The binder, an antibody Fv, covered a surface made of two helices, the loops that follow them and the neighboring strands, including the N-terminus. That surface belonged to a NifB/NifX family molybdenum-iron cluster-binding protein from an unclassified Desulfuromonas, and the sequence used may be a single domain of it. Every structure and every effect on binding described here came from computation, with nothing measured.

Target sequence: MRIAVASKSGTEVDQHFGHAEKFHIYEIGESCASPAKISEVPVVKFCSADPDHVFSHSRMAGILAALDGCALMVTAQIGDYPRQELEKAGIRHVSASGPIEEAICSALHAGNHCHCRSSGCSS

Starting Fv: VH: QVQLQQSGAEVKKPGESLKISCEASGYIYTTSYIGWVRQMPGKGLEWMGIINIGKGKTRYSPPFQGQVTITADRSITTAYLEWSSLKASDTAMYYCARKPISDVNFQLDPWGQGTLVTVSS VL: DIQMTQSPDSLAVSLGERATINCESSQTLIHSFLNENLLAWYQQKPGQPPKLLISWGSTRMSGVPDRFSGSGSGTSFTLTISSLQAEDVAVYYCQQAFTEPTTFGQGTRLEIK

Folding the sequences together gives this model.
Amino acid sequence: MRIAVASKSGTEVDQHFGHAEKFHIYEIGESCASPAKISEVPVVKFCSADPDHVFSHSRMAGILAALDGCALMVTAQIGDYPRQELEKAGIRHVSASGPIEEAICSALHAGNHCHCRSSGCSS
Amino acid sequence: QVQLQQSGAEVKKPGESLKISCEASGYIYTTSYIGWVRQMPGKGLEWMGIINIGKGKTRYSPPFQGQVTITADRSITTAYLEWSSLKASDTAMYYCARKPISDVNFQLDPWGQGTLVTVSS
Amino acid sequence: DIQMTQSPDSLAVSLGERATINCESSQTLIHSFLNENLLAWYQQKPGQPPKLLISWGSTRMSGVPDRFSGSGSGTSFTLTISSLQAEDVAVYYCQQAFTEPTTFGQGTRLEIK
């Protein structure tokens, strides 16, 4: 399963969806609960100084194309329109803060058996 | 809003080739997944396979592997379903439908209007 | 492949009455990491393509009337129409949206009694 994360620092969930100029892509496998970073994907940020949001649909379309295969988006915050568009694309959104791996595990562990410790993976 | 427009009804004889189309319009991503679903007369829905229009990668349901060919033309956001040699048993309604870009969800929305294919001698 | 079994094959319900359609899968449809059911419900009216009504087992799609609700989890799911309207005459399908090949129930024909 692939997870997209908005992060300015590269280590913490610290960025609003609309301000992201890239997303950090994590993957979690069937046999291991520890998420691992696999790539970064650049995007044209959703939020703009455009007062009428004239190109918001095309910016969102570009972001969704970059998120191909992602099932979860983790950001500090998100507006209503992009949240609805992620849902239509089959991407769940979670607002979080703190270290990325802990935030991913917490988002997946709301009653789940996923474990995000350094132990328990096939390495 | 995404809309899927399919090509018109076809009446064919066994052994003939056929290629039907599904054109996507609206807010189209460079990565779009179009699946094909067969509905035989008076029967339910059967998923045939899917194509990533942008990458051209195709996956088939096992019964349809080697029986049909799914292709796409990215420049016009169109998916195709093709038979090299039709059989009378290919008589059915054929729908195209869009899958979400997420790897974990195979639901289909929206659907095209359908293309009725009739194969009779 | 995941087998999807609907019951009943057909039913007739009076206008304004409750209709209940059941769907069972041969294995769990709960995604282990998301903890969500990958089950969809479709309505197909005569001469029309299927229309997605319910996603994720219970989430009503935009524009779908409140009388439609989805419930259940794991392997057993229910579509409920709380007050049947004449426009609800259709065949209803469940679909496991969990894995390829995605599969549908055989359909349930709903008619006015």
């Amino acid at each position: 399963m692939r997870i997209a994360v908005a992060s300015k620092s590269g280590t913490e969930v610290d960025q609003h969806f609309g301000h992201a100029e890239k997303f950090h892509i994590y993957e979690i496998g069937e046999s291991c609960a520890s998420p691992a970073k696999i790539s970064e994907v650049p995007v044209v940020k959703f939020c703009s100084a455009d007062p009428d949001h004239v190109f918001s649909h095309s910016r969102m379309a570009g972001i969704l194309a970059a998120l191909d295969g992602c099932a979860l988006m983790v950001t500090a915050q998100i507006g209503d329109y992009p949240r609805q568009e992620l849902e239509k694309a089959g991407i769940r959104h979670v607002s979080a803060s703190g270290p990325i791996e802990e935030a991913i595990c917490s988002a997946l562990h709301a009653g789940n058996h996923c474990h995000c410790r350094s132990s328990g993976c096939s390495s | 809003q995404v809309q899927l427009q399919q090509s018109g009804a076809e009446v064919k004889k066994p052994g003939e080739s056929l290629k039907i189309s599904c054109e996507a319009s609206g807010y189209i991503y460079t990565t779009s997944y179009i699946g094909w679903v067969r509905q035989m007369p008076g029967k339910g829905l059967e998923w045939m396979g899917i194509i990533n229009i942008g990458k051209g990668k195709t996956r088939y349901s096992p019964p349809f592997q080697g029986q049909v060919t799914i292709t796409a033309d990215r420049s016009i956001t169109t998916a195709y379903l093709e038979w090299s040699s039709l059989k009378a048993s290919d008589t059915a309604m054929y729908y195209c439908a869009r899958k979400p870009i997420s790897d974990v969800n195979f639901q289909l929305d929206p659907w095209g209007q359908g293309t009725l294919v009739t194969v009779s001698s | 492949d995941i087998q999807m079994t609907q019951s009943p094959d057909s039913l007739a319900v009076s206008l304004g009455e409750r209709a209940t359609i059941n769907c069972e899968s041969s294995q769990t449809l709960i995604h282990s990491f998301l903890n969500e059911n990958l089950l969809a419900w479709y309505q197909q009216k005569p001469g029309q393509p299927p229309k997605l009504l319910i996603s994720w087992g219970s989430t009503r799609m935009s524009g779908v009337p409140d009388r439609f609700s989805g419930s259940g989890s794991g392997t057993s799911f229910t579509l409920t129409i709380s007050s049947l309207q004449a426009e609800d005459v259709a065949v209803y399908y469940c679909q496991q949206a969990f894995t390829e090949p995605t599969t549908f129930g055989q359909g349930t024909r709903l008619e006015i009694k």

Binder residues are prefixed HC (heavy chain) or LC (light chain), and residues without a prefix are the target's. Numbering runs sequentially along each chain and follows no antibody scheme.

In the starting model, CDR-H3 lay across the middle of the site, with HC I101 against L64, L67, D68, A89 and I91, and HC S102 hydrogen-bonded to the backbone at A89 and G90. CDR-H1 ran along the helix bearing H57 and A61, while HC Y33 and HC K55 engaged D68. CDR-L1 covered M1 and formed a salt bridge from LC E36 to R92. Each mutant was built on, and compared with, the best design so far, called the incumbent.

HC Y27V, in CDR-H1, was predicted to leave binding about the same. The tyrosine had rested against H57, whereas the shorter valine made no lasting contact with the target. HC T31 and HC I101 also stopped pressing against D68. These contacts apparently contributed little, and the starting design remained the incumbent.

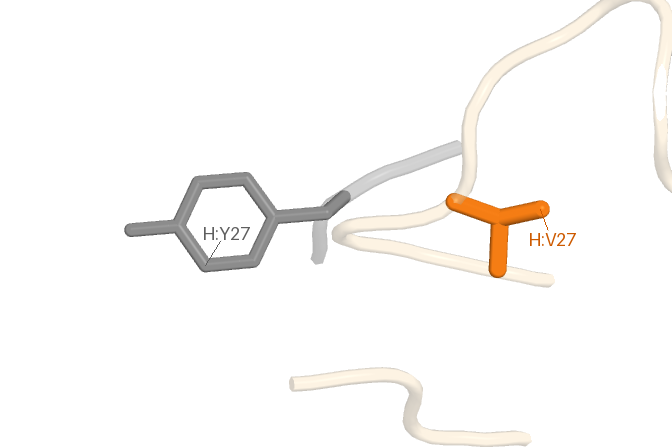
HC Y27V, with the old binder laid onto the new pose, the old side chain gray and the new one orange; target residues, blue in the close-ups, are too distant to be drawn here. Only one of the repeated predictions is pictured each time, with dashes for its possible hydrogen bonds; the description keeps to bonds found in a majority of the models.

The mutant HC T31S/HC D103G/LC F33L was predicted to strengthen binding. In CDR-H1, the threonine had leaned on D68, and the serine only grazed A65. In CDR-H3, the aspartate's contact with G69 gave way to backbone hydrogen bonds from the glycine to G69 and C70. In CDR-L1, the leucine kept M1 but gave up the phenylalanine's contacts with I28, G29, E30, L108 and C114.

Glycine may have let CDR-H3 settle against the target loop while removing a negative charge near D68, although no replacement was tested separately. All three were carried forward in the new incumbent.

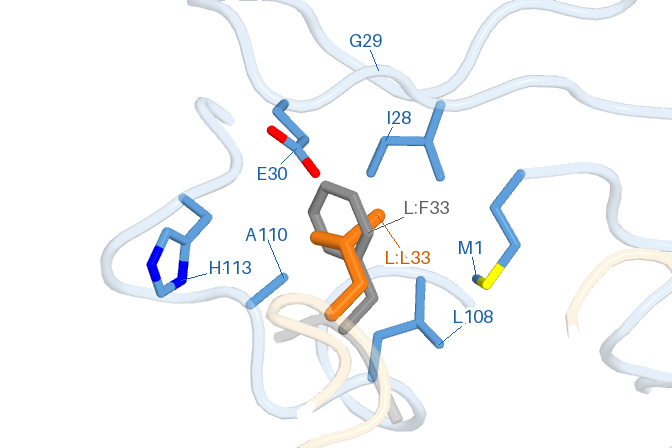
LC F33L with target residues M1, I28, G29, E30 and L108.

LC L34D, in CDR-L1, was computed to be strongly unfavorable. The leucine had lain against M1, and with aspartate there the complex could no longer be modelled reliably. A likely reason is that a short, charged side chain is costly to strip of water and makes a poor partner for methionine. The incumbent kept its leucine.

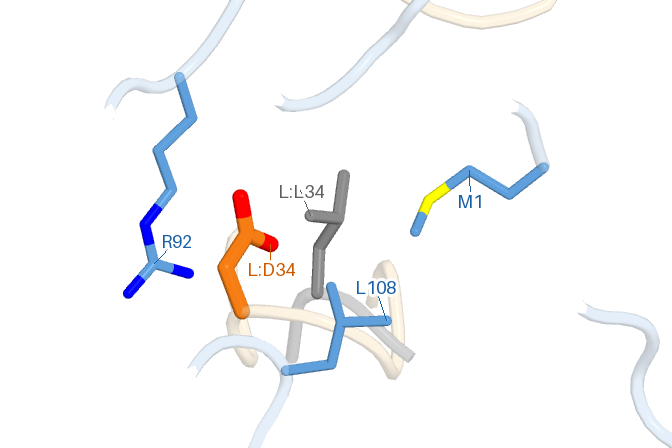
LC L34D laid onto the earlier design's pose, with target residues M1, R92 and L108.

Combining HC I101V/LC H31Y/LC L34I was expected to reduce affinity. Valine at HC 101 kept the backbone hydrogen bond to G69 but lost the one to A89, along with the isoleucine's contacts with L64, L67, D68, A89 and I91. In CDR-L1, the tyrosine met M1 more fully than the histidine had, and the isoleucine preserved the leucine's contact with it. The contacts pointed to the valine, one carbon too short for a largely hydrophobic hollow, though its effect was not isolated. None of the three was kept.

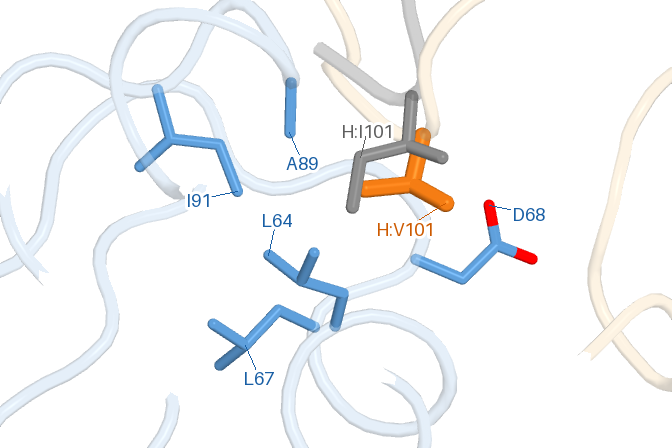
HC I101V with target residues L64, L67, D68, A89 and I91.

For HC Y33W, in CDR-H1, no appreciable change in affinity was predicted. The tyrosine had both touched D68 and hydrogen-bonded to it, and the tryptophan retained just the hydrogen bond. An indole NH can stand in for a phenolic hydroxyl as a donor to a carboxylate, which may explain the tolerance. The incumbent stayed as it was.

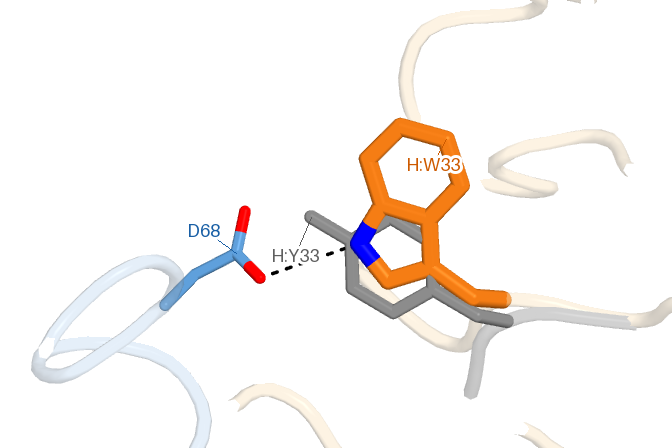
HC Y33W with target residue D68.

HC Q107R, in CDR-H3, was predicted to stabilize the complex. The glutamine had no persistent partner on the target, but the arginine formed a salt bridge with E87 and hydrogen bonds to the backbone of E87 and K88. LC W56 also gained a hydrogen bond to E87, while HC G103 lost its bond to G69. Arginine probably suited this spot because its long, positive side chain could reach both the acid and the exposed carbonyls at the end of the helix. This mutant became the incumbent.

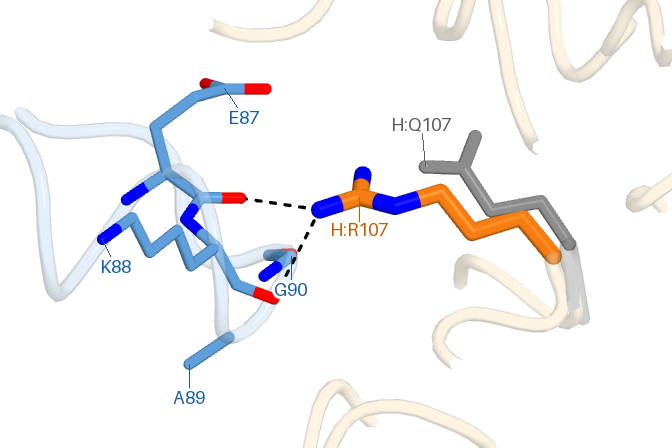
HC Q107R with target residues E87, K88, A89 and G90.

The replacements HC Y27S/HC S31R/HC P100T were together predicted to impair binding. In CDR-H1, serine gave up the tyrosine's contacts with H57 and A61. The arginine found no regular partner, whereas HC S31 in the incumbent was now hydrogen-bonded to D68. In CDR-H3, threonine kept the proline's contact with A89 but not with G90. Losing the proline may also have loosened the loop, but the blame could not be apportioned, and the mutant was dropped.

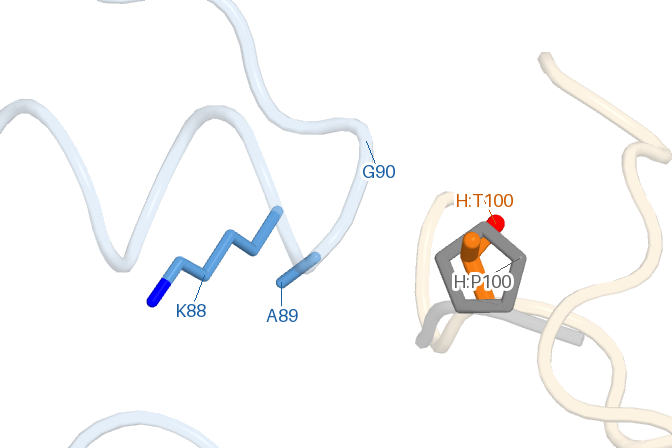
HC P100T with target residues K88, A89 and G90.

A large loss of affinity was expected for HC S31L/HC I101V/HC S102R. No dependable model of the complex emerged, so the new contacts were unknown. The replacements removed the hydroxyl that bonded to D68, shortened the central hydrophobic side chain, and put a bulky cation where a serine had fitted against the backbone at A89 and G90. Any of these could have contributed, and the incumbent was retained.

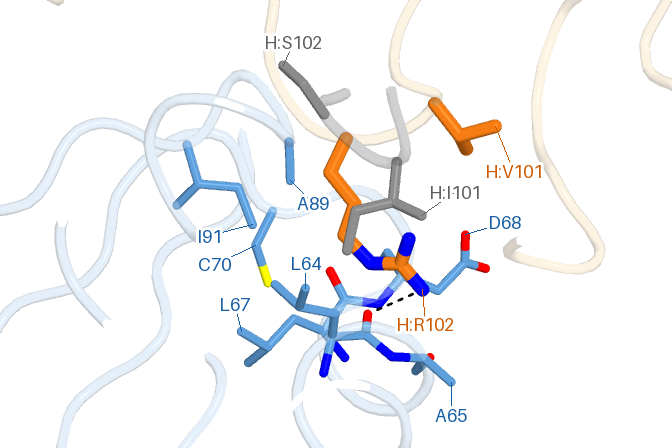
HC S102R and HC I101V with target residues including L64, L67, D68, A89 and I91.

HC S102K/HC R107V/LC T99E was computed to be highly unfavorable. Here too the binder could not be placed with any certainty. Lysine put a long side chain into the serine's close fit at G90, and valine could not reproduce the arginine's bonds to E87 and K88. LC T99, in CDR-L3, had made no sustained contact, so the two CDR-H3 replacements were the likelier causes. The mutant was not kept.

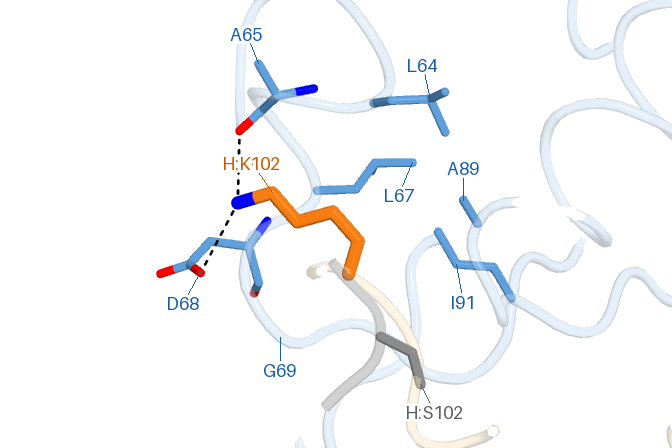
HC S102K with target residues including L67, D68, G69, A89 and I91.

With HC K55H/LC L33Q/LC L34E, binding was predicted to weaken sharply. The bound arrangement was too uncertain to read. In the incumbent, HC K55 of CDR-H2 formed a salt bridge with D68, which a shorter, mostly neutral histidine would be unlikely to sustain. Both CDR-L1 leucines covered M1, and LC L33 also touched I28 and made a backbone hydrogen bond with H109. Making this pair polar plausibly spoiled a hydrophobic patch, in line with LC L34D. The incumbent stood.

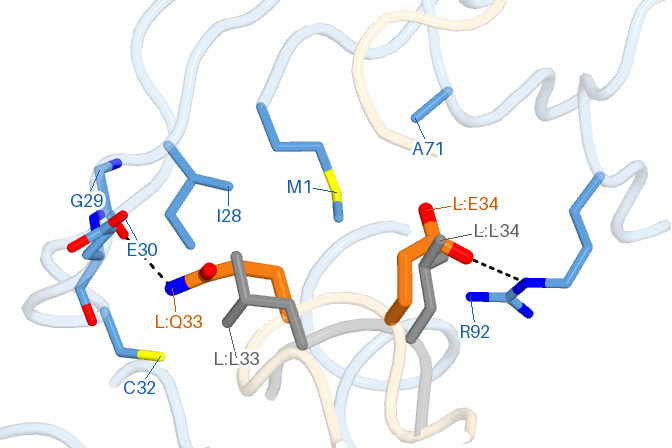
LC L33Q and LC L34E with target residues including M1, I28, E30 and R92.

HC Y27D was computed to be roughly neutral. The aspartate still touched H57 but did not reach A61 as the tyrosine had, and HC S31 lost its hydrogen bond to D68. Since both valine and aspartate were tolerated, HC 27 appeared to be peripheral, and the HC S31 bond also seemed dispensable. The tyrosine was retained.

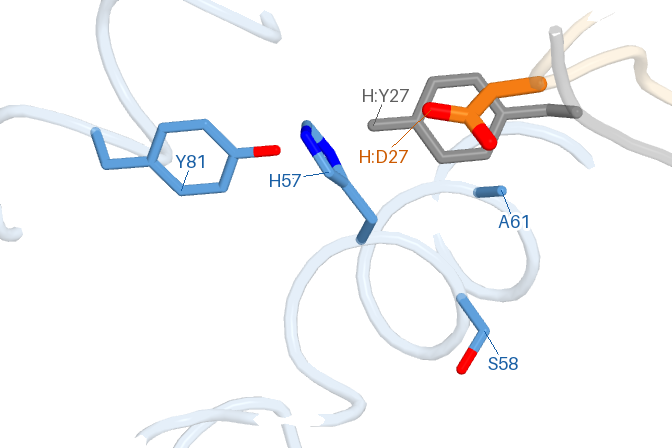
HC Y27D with target residues H57, S58, A61 and Y81.

The combination HC S102M/LC L34N/LC T59N was predicted to destabilize the complex greatly. It yielded no trustworthy bound structure. Methionine added bulk at the serine's site beside G90, this time without charge, and asparagine put a polar group where leucine had met M1. LC T59, in CDR-L2, had only brushed E87. Either of the first two replacements could account for the result, and none was adopted.

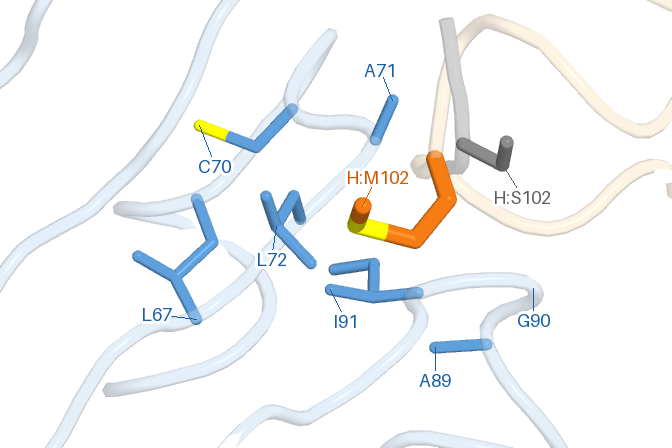
HC S102M laid onto the earlier design's pose, with target residues including L67, C70, A89, G90 and I91.

HC Y27N/HC S31H/HC S102K was expected to reduce affinity severely. The asparagine lost H57 and scarcely reached A61, and the histidine lay against A65 instead of bonding to D68. At HC 102, the serine's bonds to A89 and G90 were replaced by hydrogen bonds to D68 and G69 and contact with G69. HC I101 came away from L64 and L67, and HC Y33 no longer pressed on D68.

New contacts from HC R107 to K88 and from LC T59 to R92 evidently did not compensate. The rearrangement suggested that a large side chain at HC 102 shifts CDR-H3 out of its seat, although the lysine was not tested alone. The incumbent was unchanged.

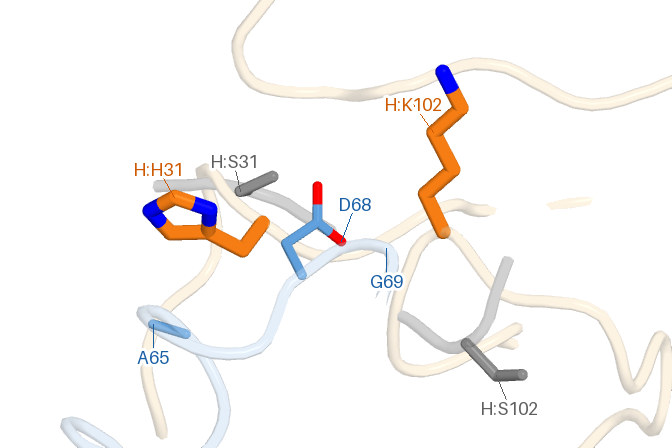
HC S102K and HC S31H, with the old binder laid onto the new pose and target residues A65, D68 and G69.

For HC S31A/HC Y33H/HC G103A, the prediction was weaker binding. Alanine at HC 31 lost the bond to D68, while histidine at HC 33 kept its hydrogen bond to that residue but not the tyrosine's wider contact. Alanine at HC 103 touched G69 and lost the glycine's backbone bond to C70, and LC E36 gained closer contact with R92. Like the original aspartate, alanine may have hindered backbone pairing with the target loop, though the other replacements could share the blame. The mutant was set aside.

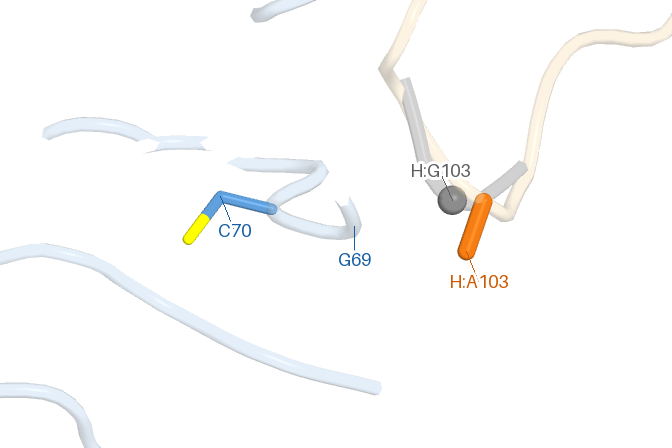
HC G103A with target residues G69 and C70.

The best design overall was therefore HC T31S/HC D103G/HC Q107R/LC F33L. It was predicted to bind far more strongly than the starting Fv, and its interface was modelled with moderate confidence.

Final Fv: VH: QVQLQQSGAEVKKPGESLKISCEASGYIYTSSYIGWVRQMPGKGLEWMGIINIGKGKTRYSPPFQGQVTITADRSITTAYLEWSSLKASDTAMYYCARKPISGVNFRLDPWGQGTLVTVSS VL: DIQMTQSPDSLAVSLGERATINCESSQTLIHSLLNENLLAWYQQKPGQPPKLLISWGSTRMSGVPDRFSGSGSGTSFTLTISSLQAEDVAVYYCQQAFTEPTTFGQGTRLEIK

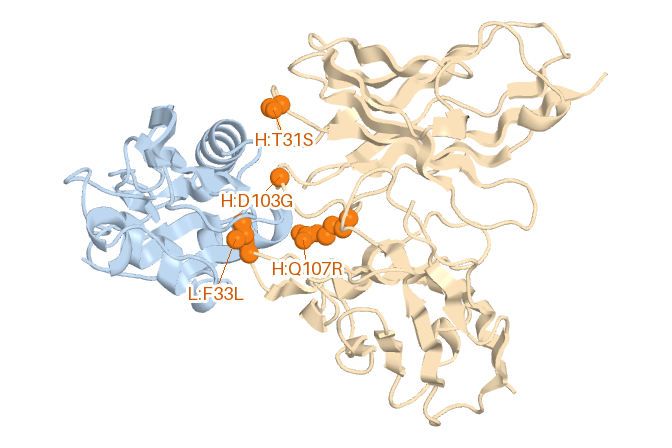
The whole final complex, with the target pale blue, the binder pale orange and the side chains that differ from the start as orange spheres.

The predictions favored a binder anchored by CDR-H3, with isoleucine at HC 101 against L64, L67, A89 and I91, a small serine at HC 102 beside G90, and glycine at HC 103 pairing with the C70 backbone. Those three preferences were inferred from combined mutants. Single replacements gave firmer support for arginine at HC 107, reaching E87 and the end of its helix, and for leucine over aspartate at LC 34, against M1. Around D68, the favored design kept a positive HC K55 and an aromatic hydrogen-bond donor at HC 33, where tyrosine and tryptophan served about equally. HC 27 tolerated very different side chains. The changes to avoid, on these predictions, were charged or polar residues at LC 34, bulky ones at HC 102 and, more tentatively, a shorter side chain at HC 101 or anything larger than glycine at HC 103.